# An antibody Fv against a dioxygenase ferredoxin

A tyrosine on a β-strand, surrounded by acidic and aliphatic side chains, marked this site on the ferredoxin subunit of the naphthalene 1,2-dioxygenase system from Paracoccaceae. The binder was an antibody Fv. Every structure and every effect on binding came from computational prediction, not measurement.

Target sequence: MTGTTTGTWVTAVSVAELDDGDAMRFDHEGRCVAVYNAGGTFYASAGICSHEHAFMSEGYLDGHIIECPLHQALFDIRTGANLSPPATKSLQTYPTRVENGQVMVLLG

Starting Fv: VH: QVQLQESGGGLVQPRGSLKLSCAASGFTSSSYDMNWVRQAPGKGLEWVARISNSLAGYATYYADSVRDRFTISRDDSQSMLYLQMNNLKTEDTGIYYCVRFDKKTYEEYWGQGTTLTVSS VL: DIQLTQSPSSLAVSAGEKVTMNCKSSQNVLSLLKGKSWLAWYRQKPGQSPKLLIYWASNRASGVPDRFTGSGSGTDFTLTISSVQAEDLAVYYCKQYYFLDTFGGGTKLEIK

Modelled complex:
């Protein structure tokens, strides 16, 4: 493991608390993050959609696609890619890992 | 047997304050979004406020008509939902319902309502 | 804010007749991912709390009789009661629940 990953691994949630197909909100030091369980693999992204106070944790997740609860925007939770024209802005994503039954997110 | 019971309604003068309570039972309150919906006498339904479940970070949302005057909160250890209402106006008069909407199961529960009257 | 406009504001029919009422949304409430609209219908009988009839624009909630049919998508929605019964005397509301819930102004149904 490289010793100089930019950022800090932070515990977001227990694996047991976030079911497959669910999204949650995780706030860390003023940063809003969304954490997703898709098929037993966990992903993380910026928690606020675009230009609104809409939280991605309140969106509709199906497979690896999250629908924002406002403006009908679709994003791939693995890459942050915007899948819905006309918007072109990507969603920031963050690395995740599972350690001792806990979902960790790399924030920096 | 999910039950929602509102209390705290009454008569208040304009610019006054009042806090509504809703006692919830029969479900794990922290797992659900909770809402207030009101209905003025002889008028339609108006959604007022929502506070999200714990996984969604207890986020709060308000209708424009009450923003900055009303505060929704919850105490899941006591299974209580609250609505603090400040700077009350006569148009705030109505029945206030505590409501559990559910986008996953569509098993909805409404309380009986508590009546707020704002009159000079 | 998403606004819902219901029409007509009231109507009166005889028992056994078909009733249609409309709800128009100021903005598209279709879930692109689900392929269904975030639109619900409620019935409020006199002196009672509202009851959910329809969700996803066309899905009947548990215990709701077959005479209630929801249809439409995107911005234009319809609730149909195929054979009105005396117990259907109520005000009917549409609600969008895409983001922040909004109710329509209601349609009052009276039985002649």
């Amino acid at each position: 493991m490289t010793g100089t990953t930019t950022g800090t691994w932070v515990t977001a949630v227990s694996v047991a608390e976030l079911d497959d197909g669910d999204a949650m909100r995780f706030d860390h030091e003023g940063r809003c993050v969304a954490v997703y369980n898709a098929g037993g693999t966990f992903y993380a992204s910026a928690g606020i959609c675009s230009h609104e106070h809409a939280f991605m944790s309140e969106g509709y997740l199906d497979g690896h696609i999250i629908e924002c609860p406002l403006h009908q925007a679709l994003f791939d939770i693995r890459t942050g890619a915007n899948l819905s024209p006309p918007a072109t802005k990507s969603l920031q994503t963050y690395p995740t890992r599972v350690e001792n039954g806990q979902v960790m997110v790399l924030l920096g | 047997q999910v039950q929602l019971q509102e209390s705290g309604g009454g008569l208040v003068q304009p610019r006054g304050s009042l806090k509504l309570s809703c006692a919830a039972s029969g479900f794990t309150s922290s797992s659900y979004d909770m809402n207030w919906v009101r209905q003025a006498p002889g008028k339609g339904l108006e959604w007022v406020a929502r506070i999200s479940n714990s996984l969604a970070g207890y986020a709060t949302y308000y209708a424009d008509s009450v923003r900055d005057r009303f505060t929704i909160s919850r105490d899941d250890s006591q299974s209580m939902l609250y609505l603090q209402m400040n700077n009350l106006k006569t148009e705030d008069t109505g029945i206030y319902y505590c409501v559990r909407f559910d986008k996953k199961t569509y098993e909805e529960y409404w309380g009986q309502g508590t009546t707020l009257t704002v009159s000079s | 804010d998403i606004q819902l406009t219901q029409s007509p504001s009231s109507l009166a029919v005889s028992a056994g007749e078909k009733v249609t009422m409309n709800c128009k949304s100021s903005q598209n409430v279709l879930s692109l991912l689900k392929g269904k609209s975030w639109l619900a219908w409620y019935r409020q009988k006199p002196g009672q709390s509202p009851k959910l009839l329809i969700y996803w624009a066309s899905n009947r909630a548990s215990g709701v009789p077959d005479r209630f049919t929801g249809s439409g998508s995107g911005t234009d929605f319809t609730l149909t009661i195929s054979s009105v019964q005396a117990e259907d005397l109520a005000v009917y509301y549409c609600k969008q629940y895409y983001f922040l819930d909004t109710f329509g102004g209601g349609t009052k149904l009276e039985i002649k």

HC and LC mark heavy- and light-chain residues, numbered sequentially along each chain; unlabelled residues belong to the target. Each mutant was made from the running best, initially the starting Fv.

## HC CDR2 and the Met24 strand

In HC R50P/L55F, the original HC Arg50 had grazed Glu58, while HC Leu55 lay against Met24 and hydrogen-bonded backbone to backbone with Arg25. Judged against the running best, the pair conferred greatly diminished predicted binding. No reliable pose emerged. Proline may have distorted the start of the loop, though neither mutation was tested alone.

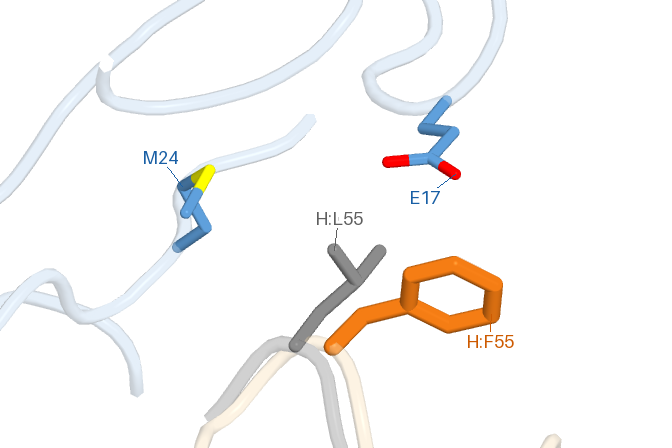
HC L55F near Glu17 and Met24, laid onto the earlier design's pose, with the old side chain gray, the new one orange and target residues blue. Each close-up shows one of several predicted models, with close polar atoms joined by dashes; only those that persist from model to model count as bonds in the text.

HC S31K/A56G changed HC Ser31, which had no stable contact, and HC Ala56, which brushed Arg25, Ser57 and Glu58. In silico, affinity improved, making this the running best. HC Lys31 made no lasting contact either, HC Gly56 only skimmed Arg25, and HC Leu55 now reached Leu18. These small shifts did not explain the gain.

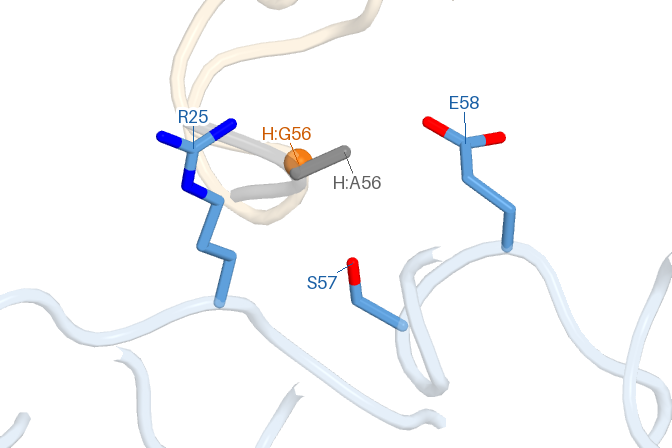
HC A56G beside Arg25, Ser57 and Glu58.

HC L55F/G57K replaced the leucine on Leu18 and Met24 and a glycine grazing Arg25. Predicted recognition of the target was poorer. HC Phe55 traded Leu18 for Glu17, and HC Lys57 lay against Arg25. The ring may have fitted less well, or the loop may have needed glycine's flexibility.

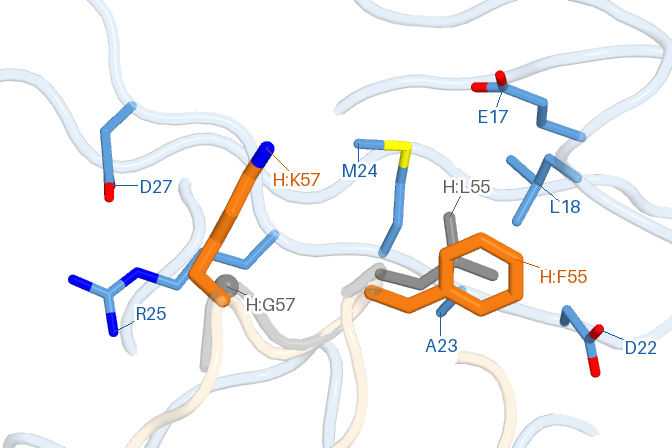
HC L55F/G57K with Glu17, Leu18, Met24 and Arg25.

## LC CDR1 and the face around Tyr60

LC N28Q/L33F altered LC Asn28, in slight contact with Gln72, and LC Leu33, nestled among Tyr60, Asp62, Ile65 and Glu67. The pair reduced modelled binding. LC Gln28 still only grazed Gln72, while LC Phe33 left Tyr60 and Glu67 for Leu74, suggesting that the ring was too bulky for the leucine's place.

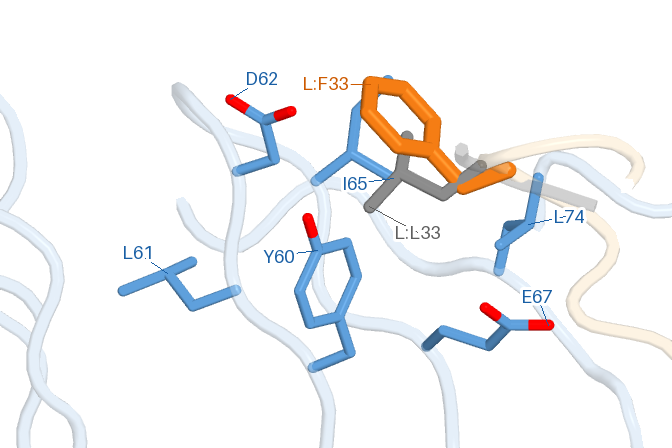
LC L33F among Tyr60, Asp62, Ile65, Glu67 and Leu74.

HC Y106M paired with LC L33V changed that same leucine and an HC tyrosine with no stable target contact. The complex was predicted to form more readily, and this mutant became the running best. HC Met106 stayed out of contact. LC Val33 kept the leucine's partners and added a backbone hydrogen bond to Glu67, while HC Lys103 bonded to Tyr60 and LC Lys34 to the Leu61 backbone. A smaller side chain plausibly let the loop settle closer, although the HC mutation may have contributed.

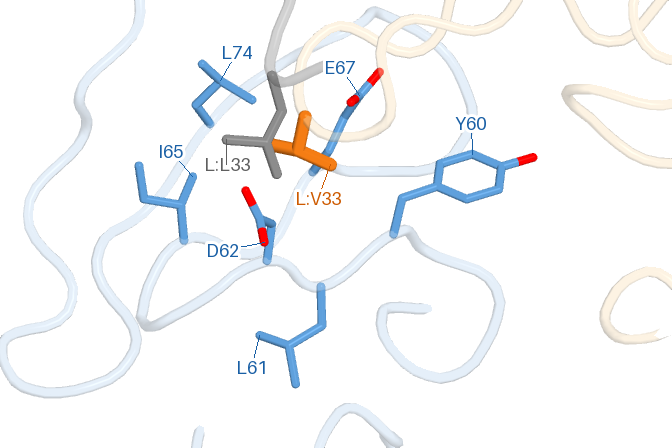
LC L33V among Tyr60, Asp62, Ile65 and Glu67.

LC L32T/V33F replaced that valine and LC Leu32, which rested on Gln72 and Leu74 and bonded to Glu67 through its backbone. Against the running best, computed binding was diminished. LC Thr32 gained a hydrogen bond to Glu67 but gave up the packing, and LC Phe33 lost Ile65. The added bond apparently could not offset a poorer nonpolar fit.

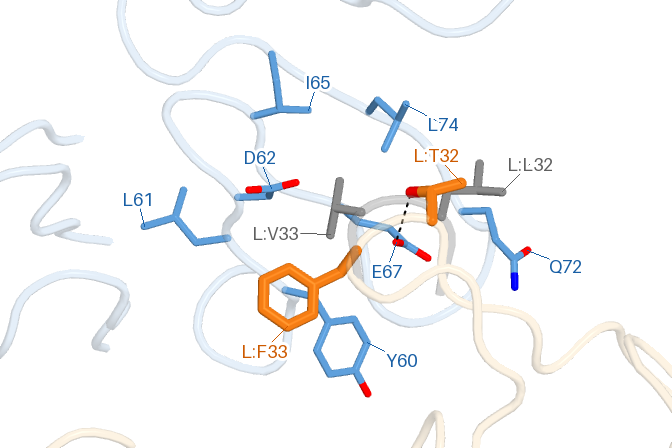
LC L32T/V33F with Tyr60, Ile65, Glu67, Gln72 and Leu74.

In LC S31L/Y98M, both original residues had touched Tyr60 and hydrogen-bonded to Glu67; LC Tyr98 also covered Pro69 and Leu70 and bonded to the Cys68 and Gln72 backbones. In silico, affinity was on par with the running best, which was kept. LC Leu31 lay against Tyr60 and Glu67, but LC Met98 made only glancing contacts. A new salt bridge from LC Lys34 to Asp62 may have helped offset the loss.

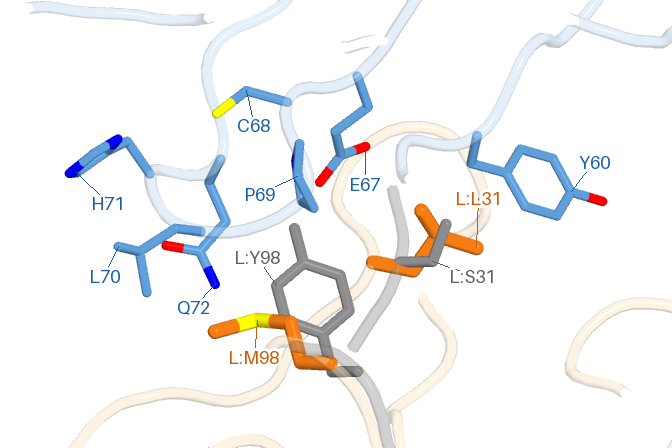
LC S31L/Y98M with Tyr60, Glu67, Pro69, Leu70 and Gln72.

HC G56A with LC L32V changed the glycine skimming Arg25 and the leucine on Gln72 and Leu74. Predicted recognition was intact, though no better. HC Ala56 resumed its light contacts, and LC Val32 preserved all the leucine's interactions, so a smaller branched hydrophobe seemed sufficient there.

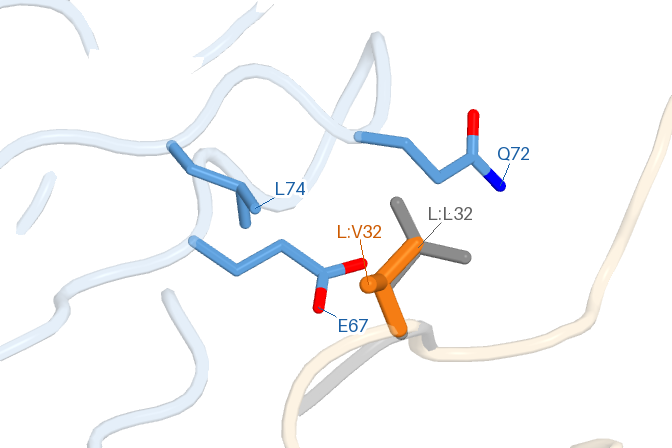
LC L32V against Glu67, Gln72 and Leu74.

## Around the acidic residues

HC L55K with LC L30I changed the leucine on Met24 and a leucine whose backbone bonded to Gln72. The combination reduced predicted binding. LC Ile30 kept that bond, and HC Lys55 retained its predecessor's contacts while adding a salt bridge to Asp22. The contacts offered no clear cause, though stripping water from a charged group can cost more than a salt bridge returns.

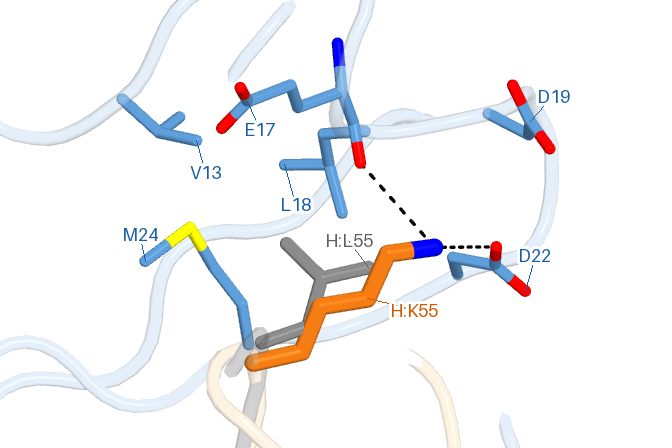
HC L55K near Glu17, Asp19, Asp22 and Met24.

HC K104H with LC V33R replaced the lysine salt-bridged to Asp22 and the valine between Tyr60 and Ile65. The modelled complex formed far less readily. HC His104 held no contact. LC Arg33 bridged to Asp62, but the bonds from HC Lys103 to Tyr60 and LC Lys34 to Leu61 disappeared. Losing the Asp22 pairing and crowding LC CDR1 could both have mattered.

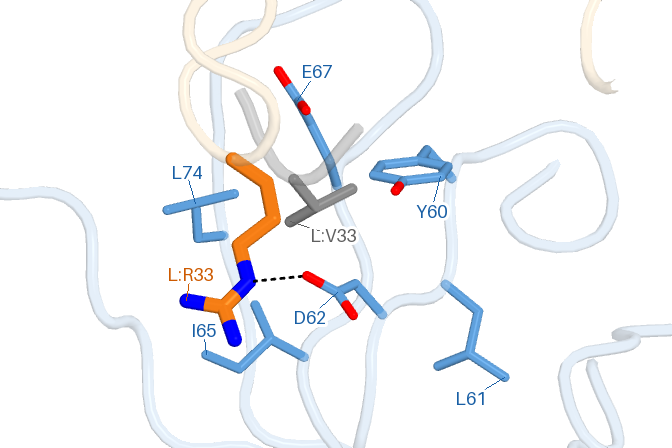
LC V33R among Tyr60, Asp62, Ile65 and Glu67.

LC S31A/L32G trimmed the serine bonded to Glu67 and the leucine on Gln72 and Leu74. Judged against the running best, predicted binding was diminished. LC Ala31 still touched Tyr60 but lacked the hydrogen bond, and LC Gly32 kept only its backbone bond. Since an earlier mutant had tolerated losing the serine, the missing leucine side chain was the likelier cause.

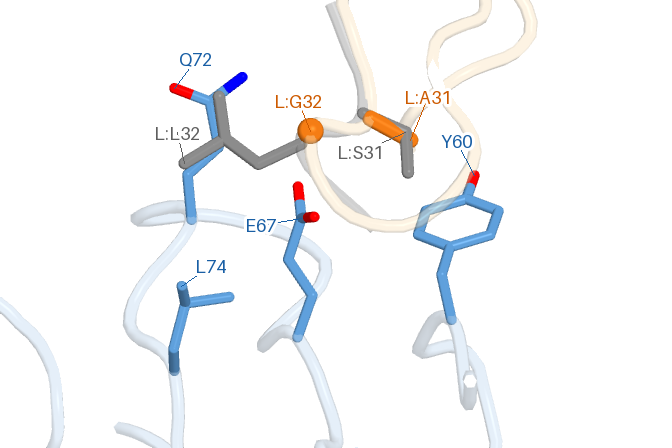
LC S31A/L32G with Tyr60, Glu67, Gln72 and Leu74.

HC S52I with LC L30N changed a serine grazing Glu58 and the leucine backbone-bonded to Gln72. In silico, affinity stayed about level, and the running best stood. HC Ile52 pressed against Glu58, perhaps offsetting the loss of a salt bridge between that residue and HC Arg50. LC Asn30 kept the Gln72 bond, as expected for a main-chain interaction.

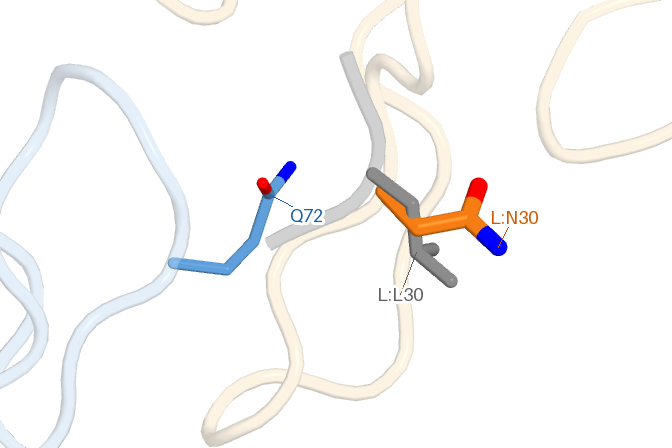
LC L30N beside Gln72.

## The Pro69 loop and its surroundings

HC L55K with LC F99Y replaced the leucine on Met24 and the phenylalanine covering Ala54, Pro69 and Leu70. Predicted recognition was poorer. LC Tyr99 kept its packing, reached Glu58 and bonded to the Phe55 backbone. HC Lys55, however, abandoned Met24 and Arg25 for Glu17 and a salt bridge to Asp19. With lysine here in two weaker mutants, it was the stronger suspect.

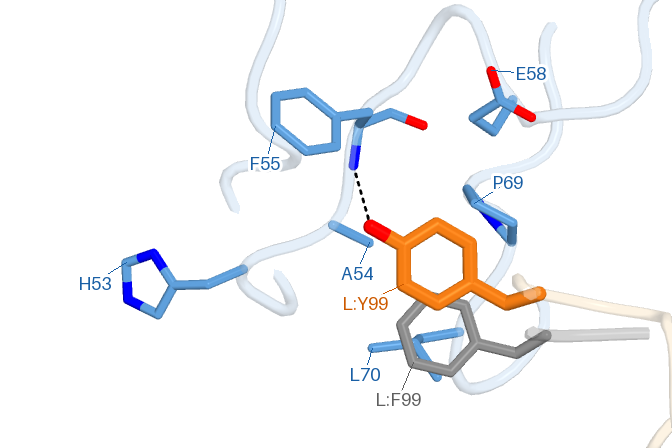
LC F99Y with Ala54, Phe55, Glu58, Pro69 and Leu70.

LC S31D/F99L changed the serine bonded to Glu67 and the same phenylalanine. Together they sharply reduced computed binding. LC Asp31 placed a negative charge beside Glu67, and LC Leu99 touched only Leu70. Repulsion and lost aromatic coverage probably compounded each other.

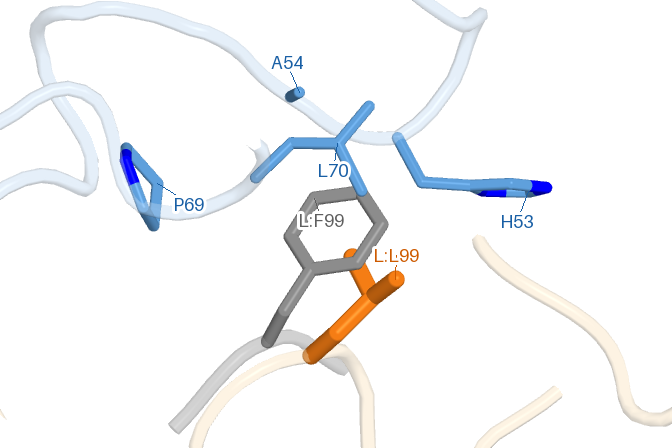
LC F99L near Ala54, Pro69 and Leu70.

HC G56A with LC W38R altered the glycine near Arg25 and a tryptophan resting on Tyr60. The complex was predicted to form about as readily, so neither mutation was carried forward. HC Ala56 again made only light contacts. LC Arg38 stayed on Tyr60 and added a salt bridge to Glu67, which may have compensated for the missing ring.

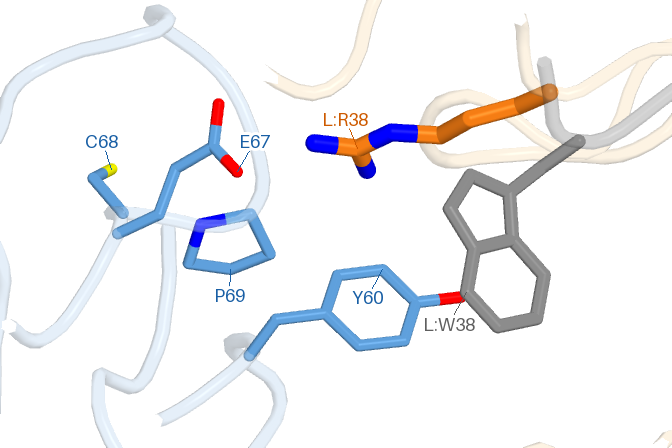
LC W38R beside Tyr60 and Glu67.

HC G57P with LC L32R replaced the other glycine grazing Arg25 and the leucine on Gln72 and Leu74. Against the running best, the pair conferred diminished predicted binding. HC Pro57 lay against Arg25, while LC Arg32 kept the leucine's contacts and bonded to the Gln72 backbone. The contacts did not account for the decline; a stiffened HC loop or a charge against Leu74 might have.

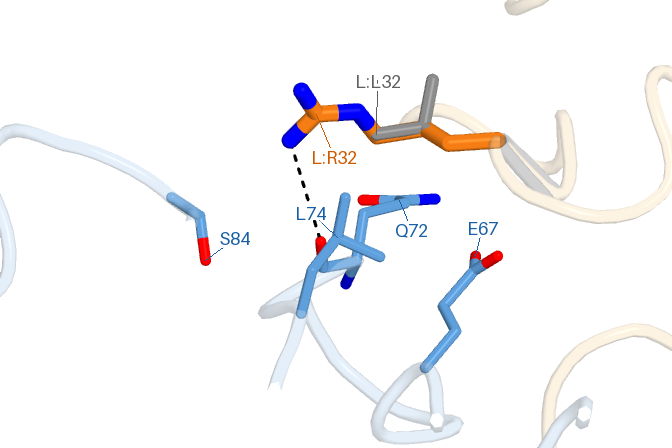
LC L32R with Glu67, Gln72 and Leu74.

## What the target wants

The best design carried HC S31K/A56G/Y106M and LC L33V. It was predicted to bind better than the starting Fv, with a confidently modelled interface.

Final Fv: VH: QVQLQESGGGLVQPRGSLKLSCAASGFTSSKYDMNWVRQAPGKGLEWVARISNSLGGYATYYADSVRDRFTISRDDSQSMLYLQMNNLKTEDTGIYYCVRFDKKTMEEYWGQGTTLTVSS VL: DIQLTQSPSSLAVSAGEKVTMNCKSSQNVLSLVKGKSWLAWYRQKPGQSPKLLIYWASNRASGVPDRFTGSGSGTDFTLTISSVQAEDLAVYYCKQYYFLDTFGGGTKLEIK

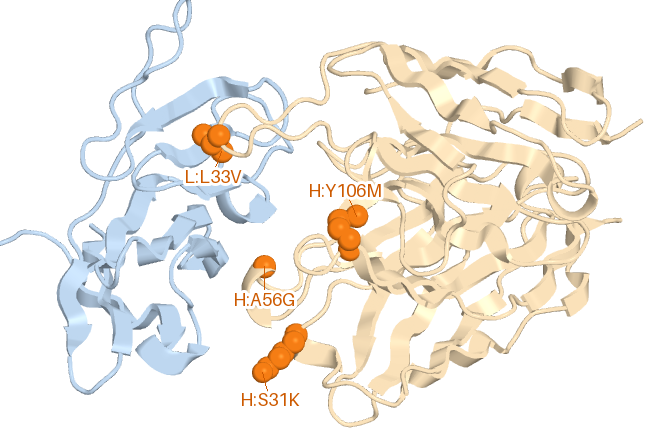
The final complex, with the target pale blue, the binder pale orange and side chains differing from the start as orange spheres.

Mutations always came in pairs, so preferences at single positions remained inferences. The predictions favored an LC CDR1 fitted closely to Tyr60 and Glu67, with a compact valine at LC 33 and leucine or valine at LC 32 against Gln72 and Leu74. They also favored an aromatic ring at LC 99 over Ala54, Pro69 and Leu70, leucine at HC 55 on Met24, glycine at HC 57, and lysine at HC 104 facing Asp22. LC 30, which bonded through its backbone, looked more permissive, as did HC 56, LC 38 and even the well-connected LC 98.

The predictions argued against bulk at LC 33, glycine or polar residues at LC 32, an acid at LC 31 beside Glu67, phenylalanine or lysine at HC 55, and proline at HC 50 or 57. Although the site was acidic, no mutant that placed a new positive side chain in a salt bridge improved predicted binding, so a snug nonpolar fit and intact backbone hydrogen bonds appeared the better guide.